The target was the DUF507 domain-containing protein from Candidatus Schekmanbacteria, or possibly one domain of it.

Target sequence: MKTQKQMVDFLAKTIVTELVKRRKVILKTEESKLIENIADILLKDLHLEEEINSQVREILKEHSQKLNNANVDYNRMFNLIKKKIMEEKGLEV

Starting binder sequence: MSRLLRLARRAVRFLANNGGVDEEEADRLFREVAVEIYRAARERGFVGLPPDVVEFYLEELERER

The predicted pose of the binder on its target:
């Protein structure tokens, strides 16, 4: 029942309401509209991260024999490649 | 850093950029909100948070004291 959509909706609402309540953000638009926009951004970022994860898995699978021959730690290489791709796309790591 | 924490940081920075708040203030706001996000997530049954994430949030709160 809890989905990625439900998670980003919860995050967007919680962040906006807390920052407005604490008077740290001055709203220029309707609060519900801002929450929807932020939820959309987060959902797109989440989908992009999942796409990058799949990309990294494919890269490592294509080179699996070389990595095994070099005795390379799969998890360490996965995280290094993922970090590099996320940085190239301007995503937070 | 957990997926939840990364998404929250991005949202706070988006708000800061669109609300005229610099990056240093955005990081401070993120830390204040992160504790509330964790507490609200627990109350609403988002039970997927690992114990190490819980301890991280509590330590961040105490460090900012």
């Amino acid at each position: 029942m809890k989905t990625q959509k439900q998670m980003v909706d919860f995050l967007a609402k919680t962040i906006v309401t807390e920052l407005v309540k604490r008077r740290k953000v001055i709203l220029k638009t309707e609060e519900s509209k801002l929450i929807e926009n932020i939820a959309d951004i987060l959902l797109k970022d989440l989908h992009l991260e999942e796409e990058i994860n799949s990309q990294v898995r494919e890269i490592l699978k294509e080179h699996s024999q070389k990595l095994n021959n070099a005795n390379v730690d799969y998890n360490r290489m996965f995280n290094l490649i993922k970090k590099k791709i996320m940085e190239e796309k301007g995503l937070e790591v | 850093m957990s997926r939840l924490l990364r998404l929250a940081r991005r949202a706070v920075r988006f708000l800061a950029n669109n609300g005229g708040v610099d990056e240093e203030e955005a990081d401070r706001l993120f830390r204040e909100v992160a504790v509330e996000i964790y507490r609200a997530a627990r109350e609403r049954g988002f039970v997927g948070l690992p114990p190490d994430v819980v301890e991280f949030y509590l330590e961040e709160l105490e460090r900012e004291r």

Every structure and binding change described here came from a computational prediction, and none was observed in an experiment.

The first candidate changed the binder's Val33 to Thr and Ala40 to Phe, and was predicted to be a looser partner than the starting design. Both positions lay in helix 2. Neither design could be placed on the target with confidence, so there were no contacts to explain the result. The starting design remained the current lead.

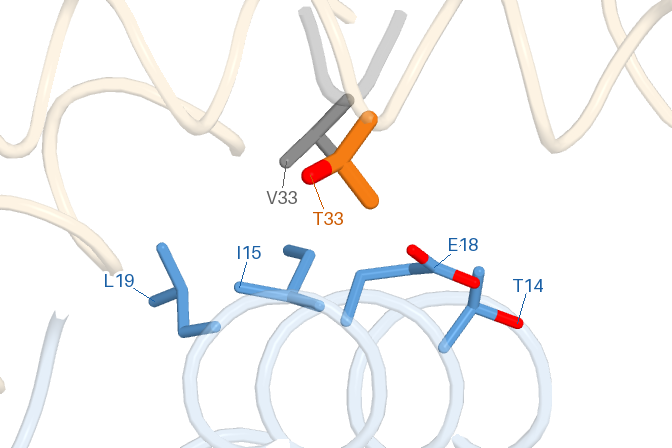
Val33 to Thr is shown with target Thr14, Ile15, Glu18 and Leu19, with the old side chain gray, the new one orange and the target's residues blue. In every panel, a dashed line is a polar contact in that particular model; only those that persist from model to model count as bonds in the text.

Changing Ile37 to Val and Arg44 to His was computed to favor binding. A credible pose now appeared, in which these helix 2 residues met hydrophobic side chains: Val37 rested against target Ile15, and His44 against target Phe10. A compact aliphatic group and an aromatic ring plausibly suited those neighbors, although their contributions could not be separated. Both were carried forward.

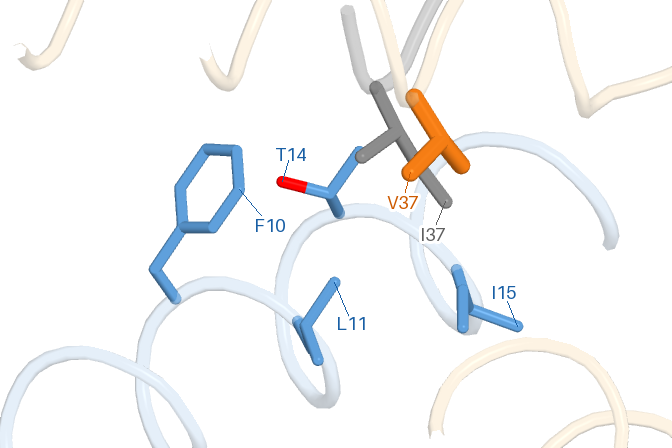
Ile37 to Val is shown with target Phe10, Leu11, Thr14 and Ile15.

With Val53 to Asp, the modelled interaction gained strength over the current lead. This helix 3 position made no consistent target contact in either form. Elsewhere, binder Arg6 lost its contacts with target Asp45 and Met86 and approached the like-charged target Lys82, while binder Leu7 left target Asp45. None of this explained the gain, which was presumably indirect. Asp53 was kept.

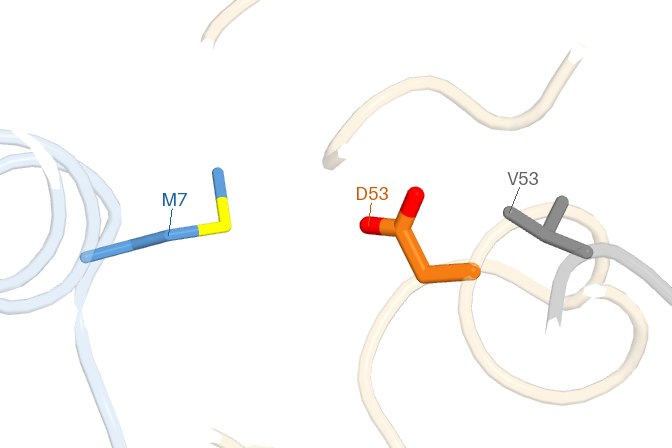
Val53 to Asp is shown with target Met7, the old binder laid onto the new pose.

Phe46 to Ile was flagged for a large loss of predicted affinity. From the loop after helix 2, the phenylalanine had lain against target Lys2, Gln6, Met7 and Phe10. Isoleucine kept most of these but lost Gln6, and binder Leu4 also parted from target Met7. Since this replacement came alone, hydrophobicity by itself was evidently not enough here, and the broad aromatic ring probably covered the site better. Phe46 stayed.

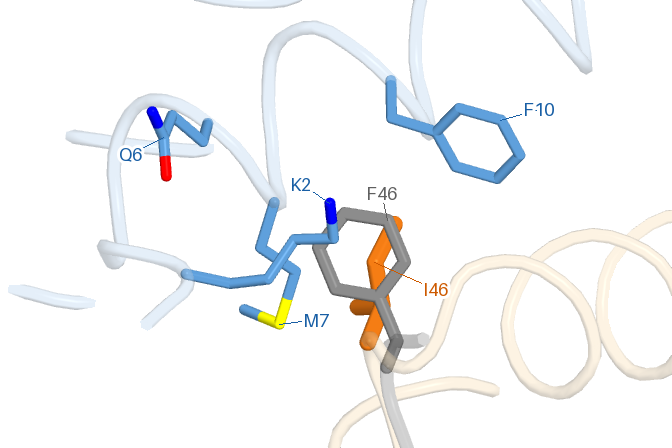
Phe46 to Ile is shown with target Lys2, Gln6, Met7 and Phe10.

The binder bearing Arg9 to Leu and Glu32 to Trp was expected to stick far less well than the current lead. In helix 1, Arg9 had formed a salt bridge with target Glu92 and a hydrogen bond to the backbone of target Val93. In helix 2, Glu32 had paired with target Lys24. Neither new side chain could form a salt bridge, which may explain why no reliable pose remained. Both were discarded.

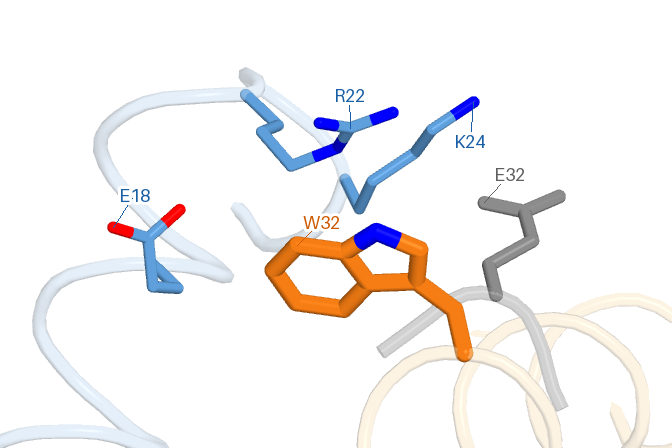
Glu32 to Trp is shown with target Glu18, Arg22 and Lys24.

Introducing Arg3 to Ile and Asn18 to Ala gave the target a looser predicted partner. Near the start of helix 1, isoleucine touched target Leu46 just as arginine had, and loop position 18 had no lasting contact before or after. The losses appeared elsewhere, between binder Arg6 and target Val93 and between binder Leu15 and target Val16, so the replaced residues' own contacts offered no explanation. Neither replacement was retained.

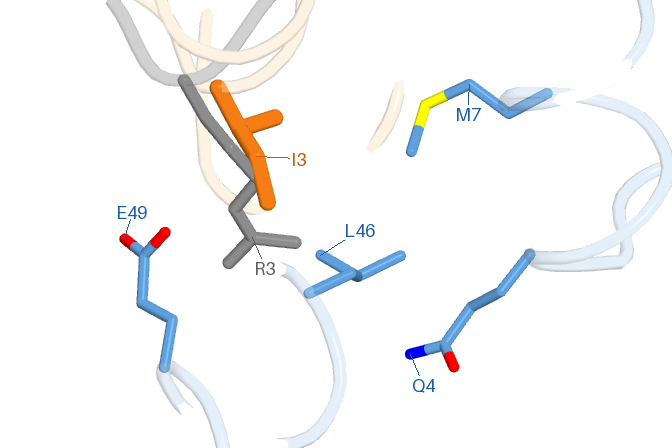
Arg3 to Ile is shown with target Gln4, Met7, Leu46 and Glu49.

Asn18 to Tyr with Ala40 to Phe was strongly unfavorable in the prediction. Where asparagine had made no regular contact, tyrosine reached target Lys28 and Leu34 and hydrogen-bonded to the backbone of target Lys28 and Thr29. Phe40 kept alanine's contact with target Phe10 and added Thr14. More contact was therefore no guarantee of a better design. Phe40 had now appeared in two weaker candidates and may have been too bulky, but it was never tested alone. The current lead stood.

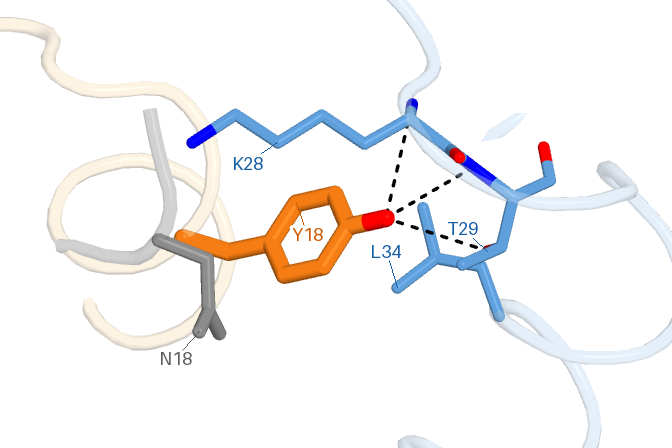
Asn18 to Tyr is shown with target Lys28, Thr29 and Leu34.

The candidate with Glu32 to Gln and Gly45 to Met lost much of its computed strength against the current lead, and its position on the target became uncertain. Glutamine preserved the shape of Glu32 but removed the charge that paired with target Lys24. As with tryptophan, loss of that pair was a possible cause. However, Gly45 had only grazed target Lys2, and its loop may have needed glycine's backbone freedom. Both replacements were dropped.

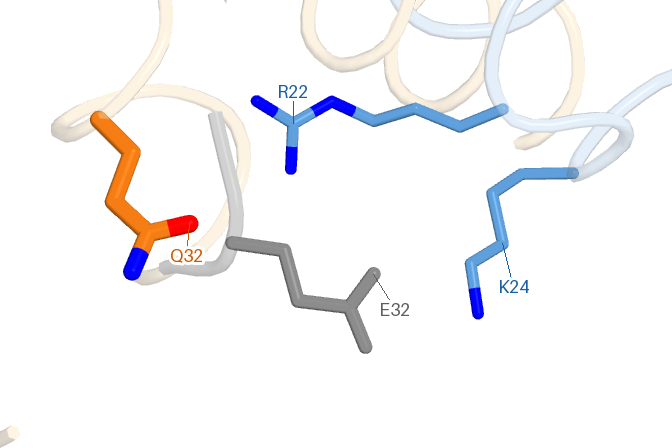
Glu32 to Gln is shown with target Arg22 and Lys24, the variant laid onto the earlier design's pose.

Arg6 to Phe with Arg10 to Thr was marked as a large predicted loss of affinity. These arginines sat one turn apart on helix 1. Arg6 had formed a salt bridge with target Glu49 and a hydrogen bond to the backbone of target Glu92, while Arg10 had paired with target Asp45 and leaned on Leu42. Without them, no dependable pose was found, suggesting that this acidic region called for positive partners. Both arginines stayed.

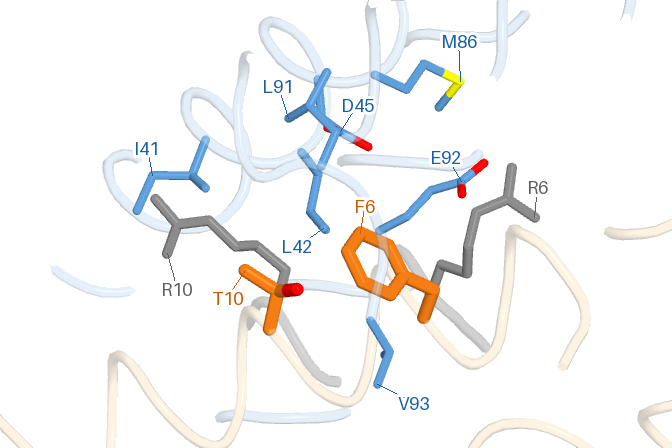
Arg6 to Phe and Arg10 to Thr are shown with target Ile41, Leu42, Asp45, Met86, Leu91, Glu92 and Val93.

A binder carrying Leu29 to Met and Ala41 to Leu was predicted to hold the target less well than the current lead. Both helix 2 positions extended their reach: Met29 added target Leu19 to the existing contact with Lys24, and Leu41 added target Leu11 to that with Phe10. Meanwhile, binder Leu4 and Leu7 both lost target Leu11. The larger residue at 41 may have displaced them, exchanging established packing for new. Neither replacement was adopted.

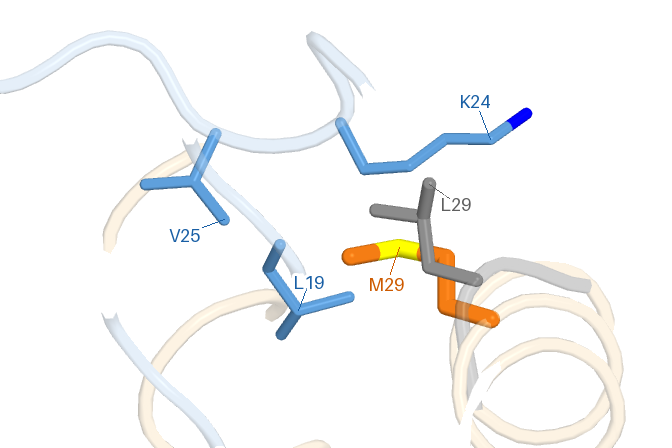
Leu29 to Met is shown with target Leu19, Lys24 and Val25.

With Arg3 to Gln and Leu7 to Phe engineered into helix 1, the modelled partnership became looser. Arg3 had rested on target Leu46, whereas glutamine merely brushed target Met7, Leu46 and Glu49. Phe7 kept leucine's contacts with target Leu11, Leu42 and Leu46 and added Met7 and Asp45. Yet binder Leu4 lost target Met7 and binder Ala11 lost target Leu42, hinting that the ring disturbed its neighbors' fit. The current lead was unchanged.

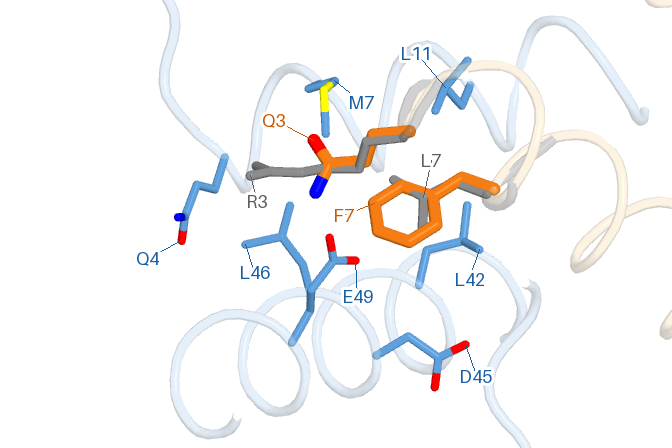
Leu7 to Phe and Arg3 to Gln are shown with target Gln4, Met7, Leu11, Leu42, Asp45, Leu46 and Glu49.

The combination of Leu4 to Ile, Gly19 to Asp and Glu25 to Arg was favorable for predicted binding. Ile4 preserved the helix 1 packing against target Met7 and Leu11. In the loop, Asp19 lightly touched target Val25, Ile26 and Lys28, where glycine had made no stable contact. Position 25 in helix 2 had none in either form. Binder Glu36 also gained a salt bridge with target Arg22, although binder Arg65 moved near that same positive charge. Better charge matching may have helped, but no single replacement could be credited. All three entered the current lead.

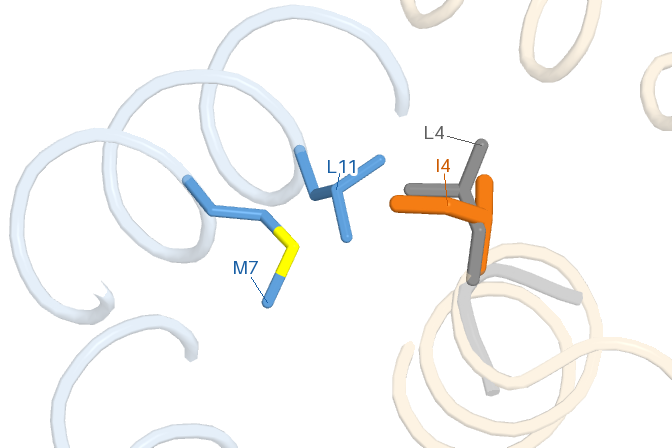
Leu4 to Ile is shown with target Met7 and Leu11.

With Arg9 to Asn, Phe14 to Ile and Asp19 to Trp, the computed interaction lost strength. Asn9 touched target Val93 but gave up the salt bridge to target Glu92, and binder Arg13 lost its bridge to that residue too. Ile14 in helix 1 retained phenylalanine's contacts with target Ile38 and Ile41, while Trp19 settled against target Lys24 and Val25. Lost charge pairing was a plausible cause, in keeping with the earlier Leu9 candidate. None of the three was kept.

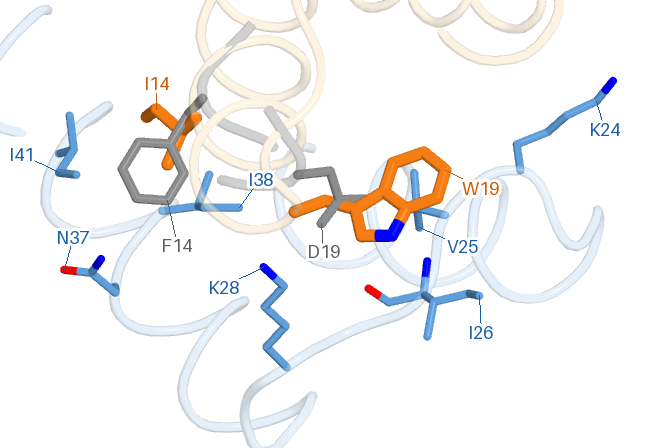
Asp19 to Trp and Phe14 to Ile are shown with target Lys24, Val25, Ile26, Lys28, Asn37, Ile38 and Ile41.

Arg10 to Tyr with Val37 to Thr drew a flag for sharply lower predicted affinity. Arg10 had contacted target Leu42 and Glu92 and paired with Asp45, but tyrosine lay against target Asn37, Ile38 and Ile41 in a shifted pose. Thr37 kept target Ile15 and added Thr14, bringing a hydroxyl to a formerly nonpolar contact. Binder Ile4 lost target Met7 and Leu11. Arg10 may have helped hold helix 1 in register, though Thr37 could also have contributed. Both replacements were set aside.

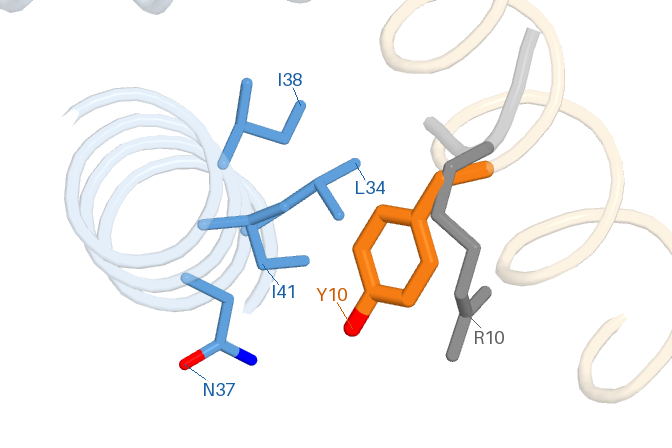
Arg10 to Tyr is shown with target Leu34, Asn37, Ile38 and Ile41, the old binder laid onto the new pose.

The binder bearing Ala8 to Val and Glu36 to Phe was expected to stick better than the current lead. In helix 1, alanine had scarcely reached target Ile15, and valine now packed against it. In helix 2, Phe36 gave up a salt bridge with target Arg22 to lie against target Thr14 and Glu18. Binder Arg6 gained a bridge to target Asp45, while binder Arg9 lost its bridge to target Glu92. Added nonpolar packing from one or both replacements seemed to outweigh the lost charge pairs. Both were carried forward.

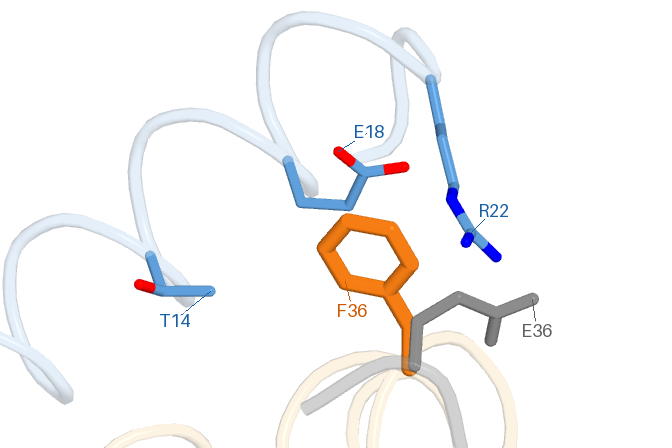
Glu36 to Phe is shown with target Thr14, Glu18 and Arg22.

Ala11 to Glu was predicted to make the binder a far looser partner. This helix 1 alanine had sat against target Leu42, and with glutamate the binder no longer had a trustworthy pose. The replacement came alone, so the loss belonged to it. A larger, charged side chain was probably hard to accommodate against a hydrophobic surface, especially near the acidic target Asp45. Ala11 stayed.

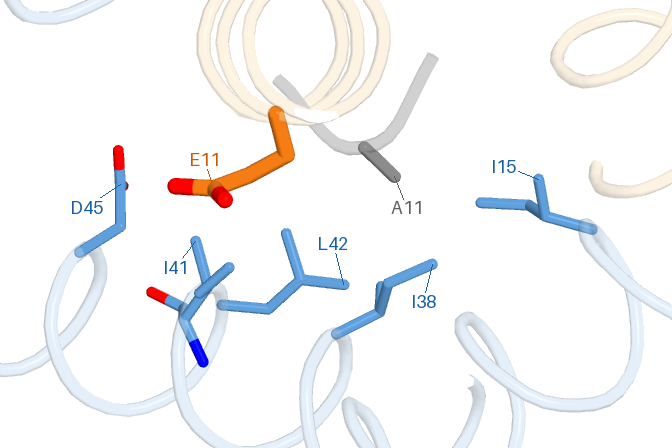
Ala11 to Glu is shown with target Ile15, Ile38, Ile41, Leu42 and Asp45, the variant laid onto the earlier design's pose.

The best design overall combined Leu4 to Ile, Ala8 to Val, Gly19 to Asp, Glu25 to Arg, Glu36 to Phe, Ile37 to Val, Arg44 to His and Val53 to Asp. It was predicted to bind far better than the starting design, with a confidently modelled interface.

Final binder sequence: MSRILRLVRRAVRFLANNDGVDEERADRLFREVAVFVYRAAREHGFVGLPPDDVEFYLEELERER

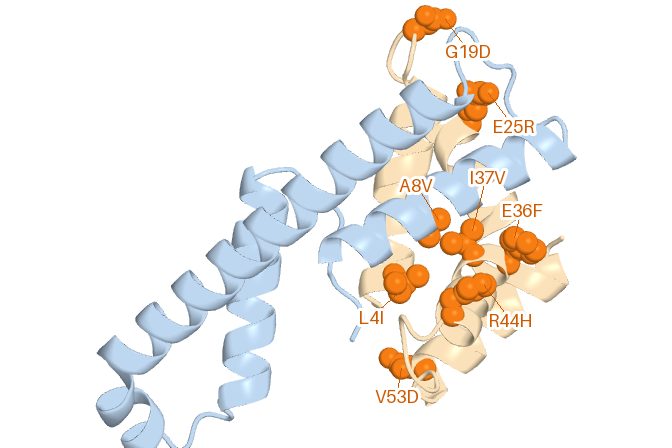
The whole final complex is shown with the target pale blue, the binder pale orange and the side chains that differ from the start as orange spheres.

For this target, the predictions favored a closely fitted hydrophobic face across two binder helices. On helix 1, Ile4, Leu7, Val8 and Ala11 covered target Met7, Leu11, Ile15, Leu42 and Leu46, while binder Phe14 and Leu15 met target Ile38. On helix 2, Phe36 and Val37 covered target Thr14, Ile15 and Glu18. Binder Ala40, His44 and Phe46 gathered around target Phe10. The clearest preferences, from single replacements, were for aromatic Phe over Ile at binder position 46, small nonpolar Ala over Glu at 11 and, for unexplained reasons, Asp over Val at 53.

Around that face, the predictions favored complementary charges. Binder Arg6 paired with target Asp45 and Glu49, and binder Arg13 with target Glu92, while Arg9 and Arg10 contributed packing. Binder Glu32 paired with target Arg22 and Lys24, and binder Asp19 with target Lys28. The changes to avoid were a charge at binder position 11 and loss of the ring at 46. On the weaker evidence of combined replacements, the predictions also disfavored removing the helix 1 arginines at 3, 6, 9 and 10, neutralizing Glu32, or adding bulk at 7, 40 and 41, even where it made new contacts.